# Recognizing a strand edge on a response regulator domain

An exposed β-strand offers backbone hydrogen bonds that almost any other strand could satisfy, so selective recognition must come from the side chains around it. The site studied here combined such an edge with flanking helices and a mixture of nonpolar, polar and charged groups. It belonged to a response regulatory domain-containing protein from candidate-phyla bacteria, and its partner was a 94-residue minibinder. All structures and binding outcomes were computed, not measured.

Target sequence: MRATPLAGVRILLVDDDELVRDSLQEFFVECGAVVVAAASARAGLKAFTQAPPDVLVSDLRMPPGEDGFWLIAAVRALRPEQGGEVPAVAVTGDVIAASQAMAAGFHAVHGKPPRLPDLAALVARLAGVA

Starting binder: DNIFEIKIKFFEFIPLPGKGFIINIELTVNGKPVYVTFEFDKDGNYTIRVESEEASKEFLEAFGKKLVKLIEEAAKKTNEPLPTIVLEVMAKLQ

Here is the predicted structure of the unmutated complex.
Amino acid sequence: MRATPLAGVRILLVDDDELVRDSLQEFFVECGAVVVAAASARAGLKAFTQAPPDVLVSDLRMPPGEDGFWLIAAVRALRPEQGGEVPAVAVTGDVIAASQAMAAGFHAVHGKPPRLPDLAALVARLAGVA
Amino acid sequence: DNIFEIKIKFFEFIPLPGKGFIINIELTVNGKPVYVTFEFDKDGNYTIRVESEEASKEFLEAFGKKLVKLIEEAAKKTNEPLPTIVLEVMAKLQ
């Protein structure tokens, strides 16, 4: 068991809900991760292209404006050396949206409210550190 | 006549080596916690486990048989991937 299961893992966290975003960022940082947080899909894509993460963690619904489906489509259109194949987790409480996330390019889906130890373990596995 | 009142409490999709994956779903069924696991292989075959500490084996078998029947009936009507069909069935049951 690691005290910092995400030590050095770079996470881009995209969620428009400030409370959820801050709570997840704090948790991931306590796990040792380096977190960049974005409040919108467009801000997320901008942050992504400036510094591709080891794992993308994104909400699916972010009204108004572009959503997590738009974000993942934009990321998957990037070249591999630009992070186009990044491991990506969708976080959602919407079962119907979740059914479409894998086809959209997400590798995994985690429900809401998130179960933080399980989410950290999933991110660690996708990042190749577990 | 089995009447199931269902509420989805949590779900997750986890990839497996070899292009399979798992869907874990936590429910209440008639107010009792029930845990359903679907494990899919790369060819679209799946197994289902239905577990509960608070429900009888007979209840769980009846519920699991109903789920499989609904999924198989839905699969006859569409060419969508089976995991998508499973989630749509679970959403309709709620």

The binder's first strand paired with the target backbone at V109 and G111, while its second strand and second helix added contacts. Below, residues numbered 92 or higher belong to the target, and lower ones to the binder. Each variant was built on and compared with the reference, the best design up to that point.

## F10R/P15S

F10R/P15S was predicted to hurt binding severely. On the first strand, F10 had rested against target H110, G111 and R115. Arginine kept only R115, bringing two positive charges together, and neighboring F11 lost several contacts. S15 gained a backbone hydrogen bond to H107, so position 10 seemed the likelier culprit.

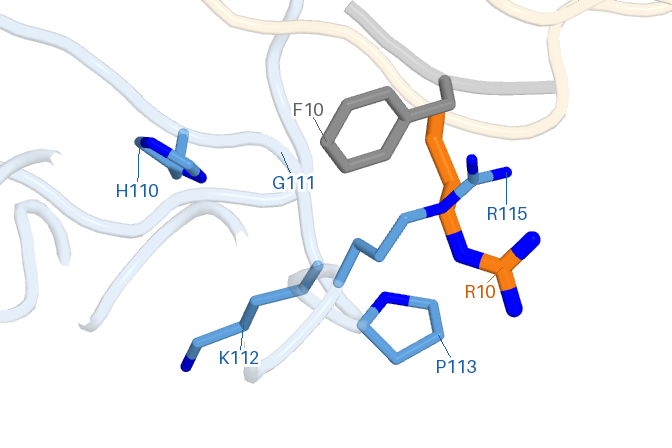
F10R beside H110, G111 and R115, with the old side chain gray, the new one orange and target residues blue. In every panel, a dashed line is a polar contact in that particular model; the text follows the consensus of the predictions, so the two can differ.

## L87S

With L87S, predicted binding went up. In the second helix, leucine had lain against target V95 and S99. Serine still touched V95 and hydrogen-bonded to its backbone, while E88 reached I96 and F13 reached V95. The smaller polar group may have let the binder settle more snugly. This variant became the reference.

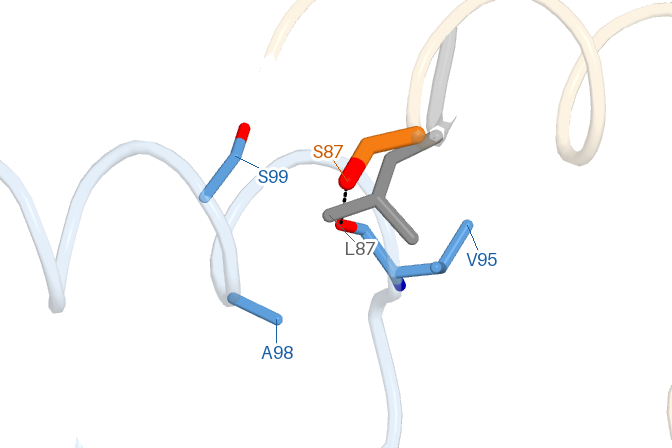
L87S beside target V95, A98 and S99.

## F13V

Modelled binding deteriorated sharply with F13V. The first-strand phenylalanine had spanned target V95, A98, S99, M102 and V109. Valine preserved the backbone bond to V109 but reached only M102 and V109, and E12 lost hold of H110. Hydrophobicity apparently could not substitute for reach.

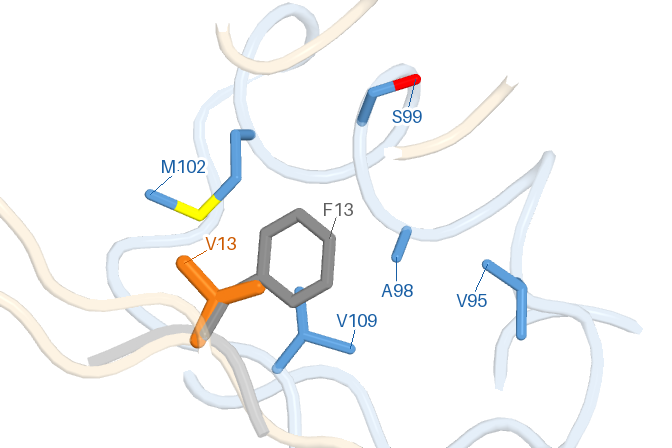
F13V among target V95, A98, S99, M102 and V109.

## P15A/E26D

P15A/E26D was a predicted winner. Proline lacks an amide hydrogen, and alanine, though it gave up contact with target A108, added a backbone bond to H107. On the second strand, D26 retained the salt bridge to R115. Longer strand pairing was a plausible explanation, although the mutations were not separated. Both entered the reference.

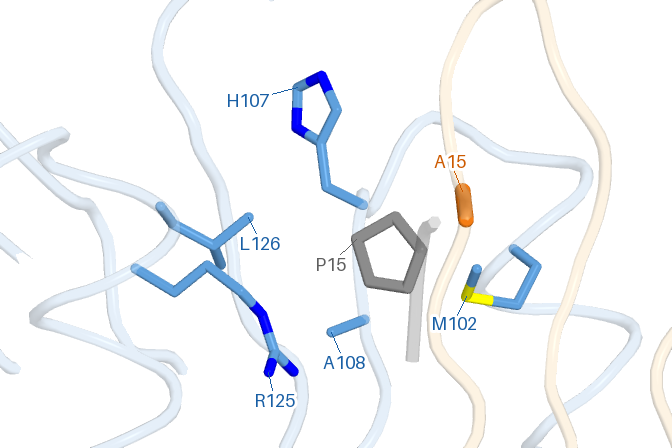
P15A near target H107 and A108.

## F11Y/E12L

F11Y/E12L was expected to make a far looser binder. F11 had nestled against target T92 through V95, A98 and G111, and E12 had hydrogen-bonded to H110. Tyrosine added a hydroxyl to a close-fitting ring, while leucine removed a polar partner. No reliable bound arrangement emerged, leaving the cause unresolved.

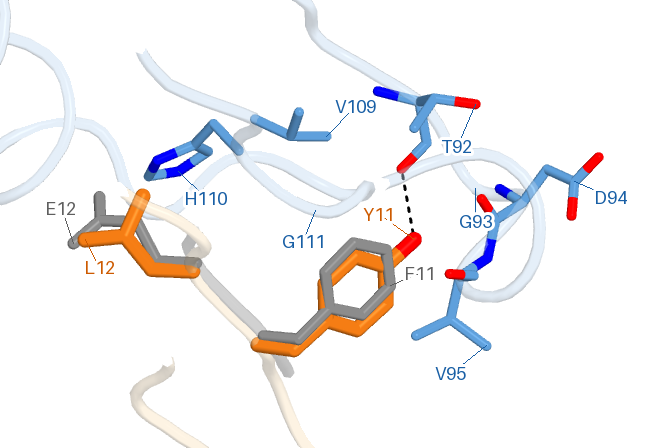
F11Y/E12L near target T92, G93, D94, V95 and H110.

## F10R/F21V

The F10R/F21V variant bound much worse, according to the prediction. R10 found a salt bridge to target D118, but again sat near R115 and lacked the ring's contacts with H110 and G111. On the second strand, V21 no longer steadily touched M102. The new ion pair apparently did not repay the lost packing.

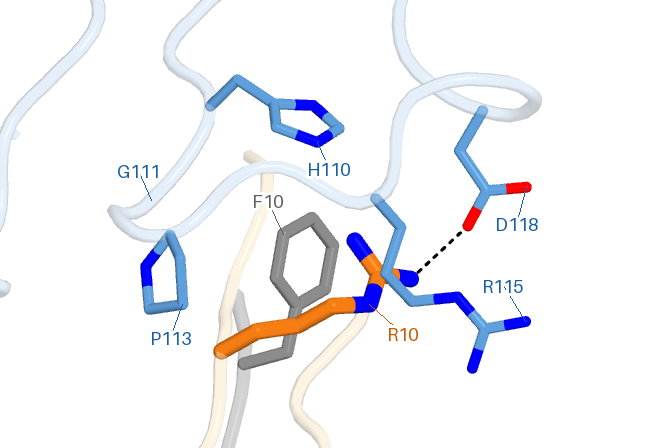
F10R near target H110, R115 and D118.

## F10T/F13E

F10T/F13E appeared in the model to damage binding badly. Two rings were removed together, and the carboxylate at position 13 would have faced the largely nonpolar patch around target V95 and M102. That probably carried a desolvation cost, but the placement was too uncertain to assign new contacts.

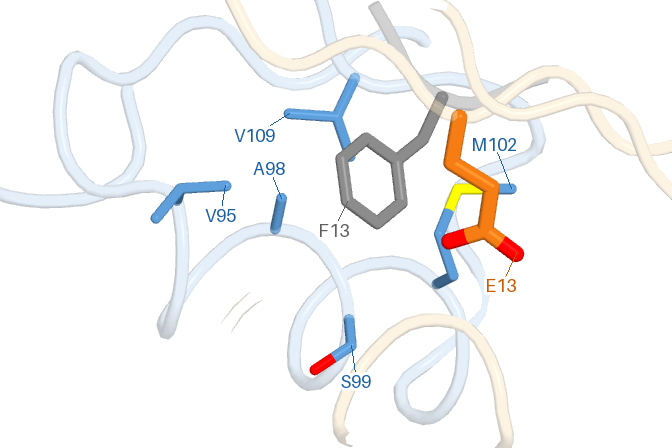
F13E, overlaid on the earlier design's pose, near target V95, A98 and M102.

## I14V/A15S/F21M

Computed binding rose with I14V/A15S/F21M. V14 still touched target L122, S15 kept the backbone bond to H107, and M21 took over the contact with M102. The partners were unchanged, so the contacts did not explain the gain. All three mutations were carried into the reference.

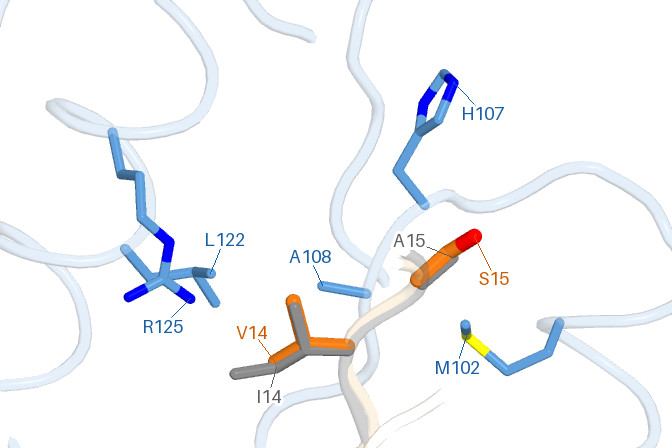
I14V/A15S near target H107, A108 and L122.

## F13A/T84I

Predicted binding fell steeply with F13A/T84I. Alanine kept the backbone bond to target V109 but none of the ring's packing. In the second helix, I84 pressed against S99, which threonine had only grazed, while S87 and E88 lost their links to V95 and I96. Strand pairing seemed insufficient without the packing around it.

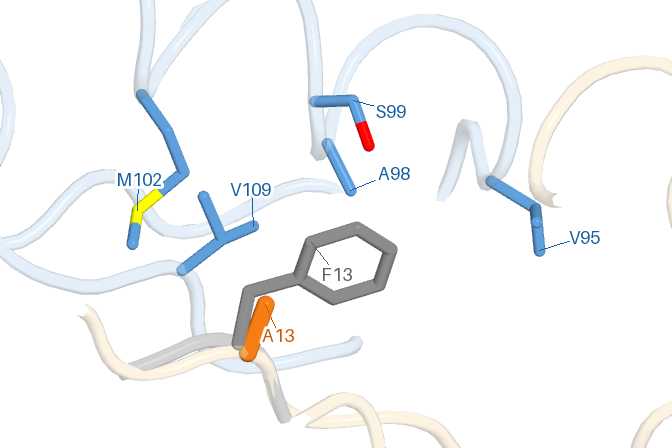
F13A facing target V95, A98, S99 and M102.

## E12Q/T84A

E12Q/T84A counted as neutral in the prediction, and the reference stood. Glutamine retained the hydrogen bond to target H110, though with less packing, suggesting that a negative charge was dispensable there. A84, like threonine, only brushed S99, to which S87 gained a hydrogen bond.

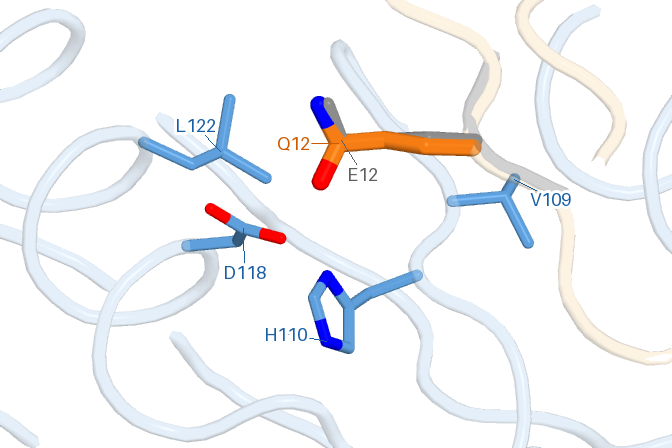
E12Q near target H110 and L122.

## F13L/T84P

F13L/T84P likely loosened binding, by the computed comparison. Leucine reached target A98 and M102 but missed V95 and S99. P84 made no lasting contact, and although P83 gained some, S87 and E88 lost their hold on V95 and I96. Either incomplete filling or a proline-disturbed helix could have been responsible.

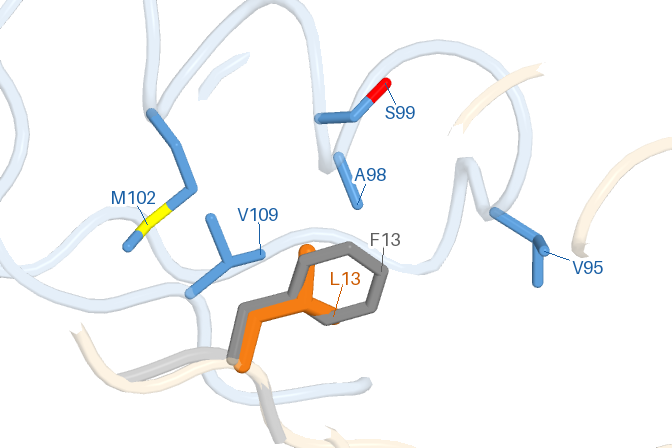
F13L among target V95, A98, S99 and M102.

## F13A/S15A/T84I

The F13A/S15A/T84I variant was predicted to bind worse. A13 touched only target M102, I84 met S99, and S87 lost its bond to V95. A15 paired with H107 as serine had. The decline was milder than for F13A/T84I, perhaps because the M102 and I96 contacts survived, though how S15A brought this about was unclear.

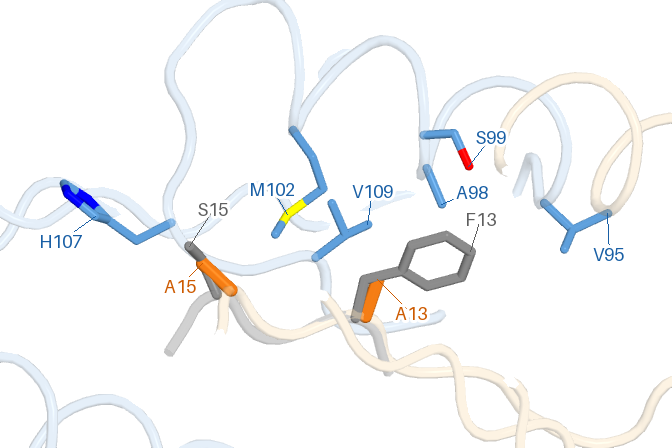
F13A/S15A near target V95, M102, H107 and V109.

## F10A/M21F

F10A/M21F was modelled as very harmful to binding. A10 touched target R115 but neither H110 nor G111. F21 contacted M102, as it had in earlier references, which pointed to the missing ring at position 10 as the probable main cost.

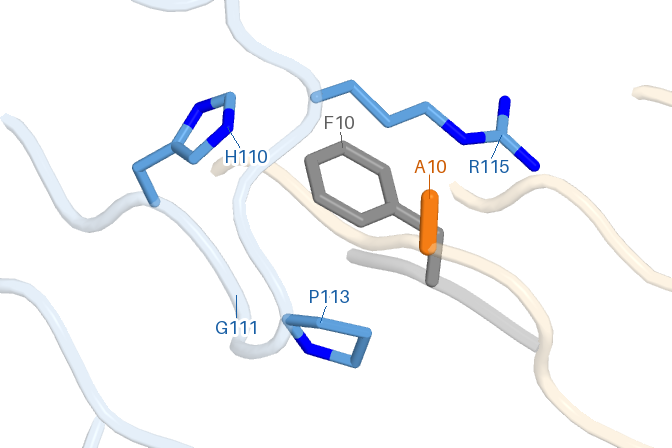
F10A beside target H110, G111 and R115.

## E12P/F13K

With E12P/F13K, expected binding dropped drastically, and the model found no dependable pose. Proline suits the middle of a strand poorly and could not replace the side-chain bond to target H110. Lysine would have brought charge to the patch around V95 and M102. Either might have disrupted the interface.

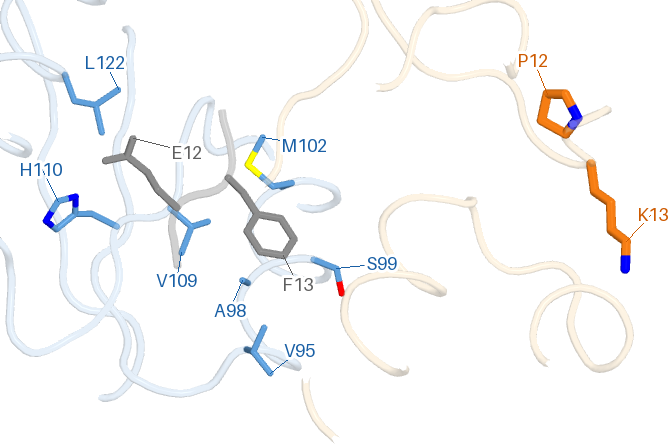
E12P/F13K, overlaid on the earlier design's pose, near target V95, M102 and H110.

## K9E/F11Y/E88Q

Computed binding declined with K9E/F11Y/E88Q. E9, like lysine, scarcely met target R115, and Q88 lost the contact with I96. Y11 hydrogen-bonded to the backbone of T92, D94 and V95 but gave up packing against G93, D94 and A98. The added bonds may not have offset the cost of burying a hydroxyl, although tyrosine was never tested alone.

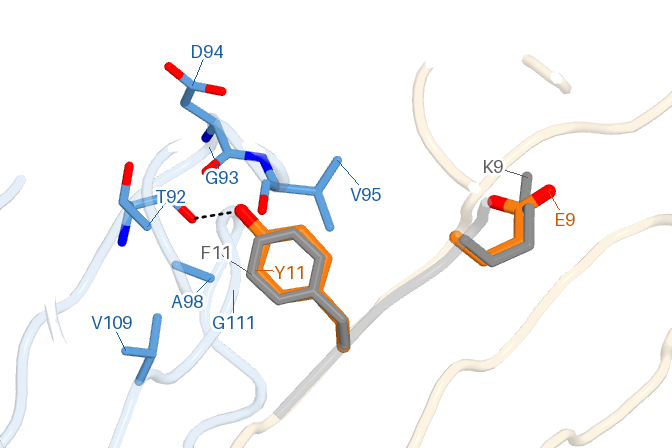
K9E/F11Y near target T92, D94, V95 and G111.

## F10I

F10I was a clear loser, with a large predicted fall in binding. Isoleucine touched target R115 but missed H110 and G111. Since this mutation stood alone and added no charge, it suggested that the position needed a broad, flat ring rather than nonpolar bulk alone.

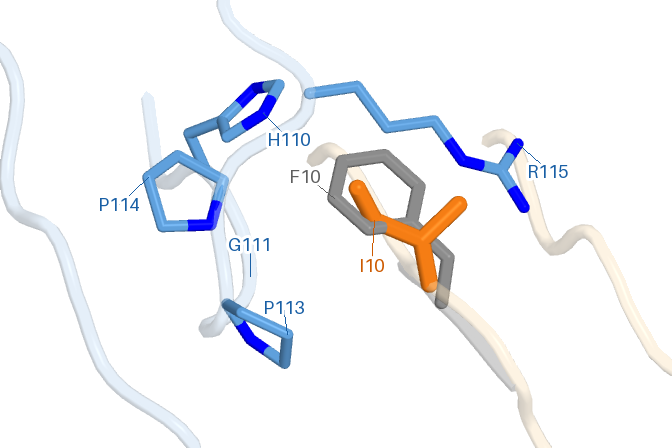
F10I beside target H110, G111 and R115.

## What the site favored

The best design was the I14V/A15S/F21M variant, which differed from the start by I14V/P15S/F21M/E26D/L87S. It was predicted to bind far better than the starting binder, with a confidently modelled interface.

Final binder: DNIFEIKIKFFEFVSLPGKGMIINIDLTVNGKPVYVTFEFDKDGNYTIRVESEEASKEFLEAFGKKLVKLIEEAAKKTNEPLPTIVSEVMAKLQ

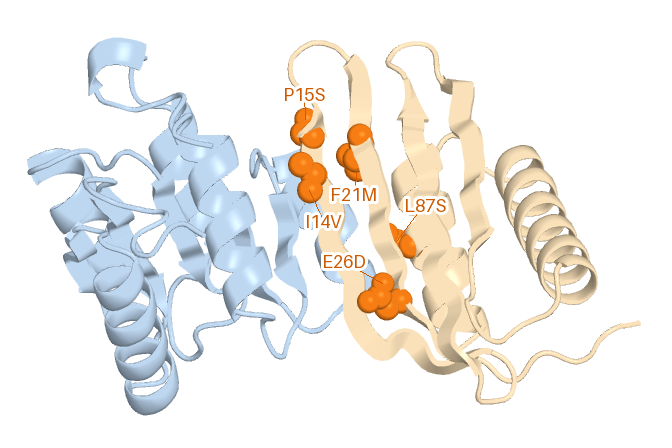
The final complex, with the target pale blue, the binder pale orange and side chains that differ from the start shown as orange spheres.

The predictions favored a binder strand paired with target H107, V109 and G111 and carrying three phenylalanines. F10 covered H110, G111 and R115, F11 fitted against T92 through V95, and F13 spanned V95 to M102. Every variant that replaced one fared worse, with single mutations supporting this directly at positions 10 and 13.

Around that core, the models preferred serine at binder position 87, bonded to the target's V95 backbone. The best designs also had a hydrogen-bonding side chain at 12 for H110, a small residue with a free backbone NH at 15, nonpolar groups at 14 and 21 for L122 and M102, and an acid at 26 for R115. The predictions argued against shrinking the rings, putting charges in their place or adding proline within the paired strand.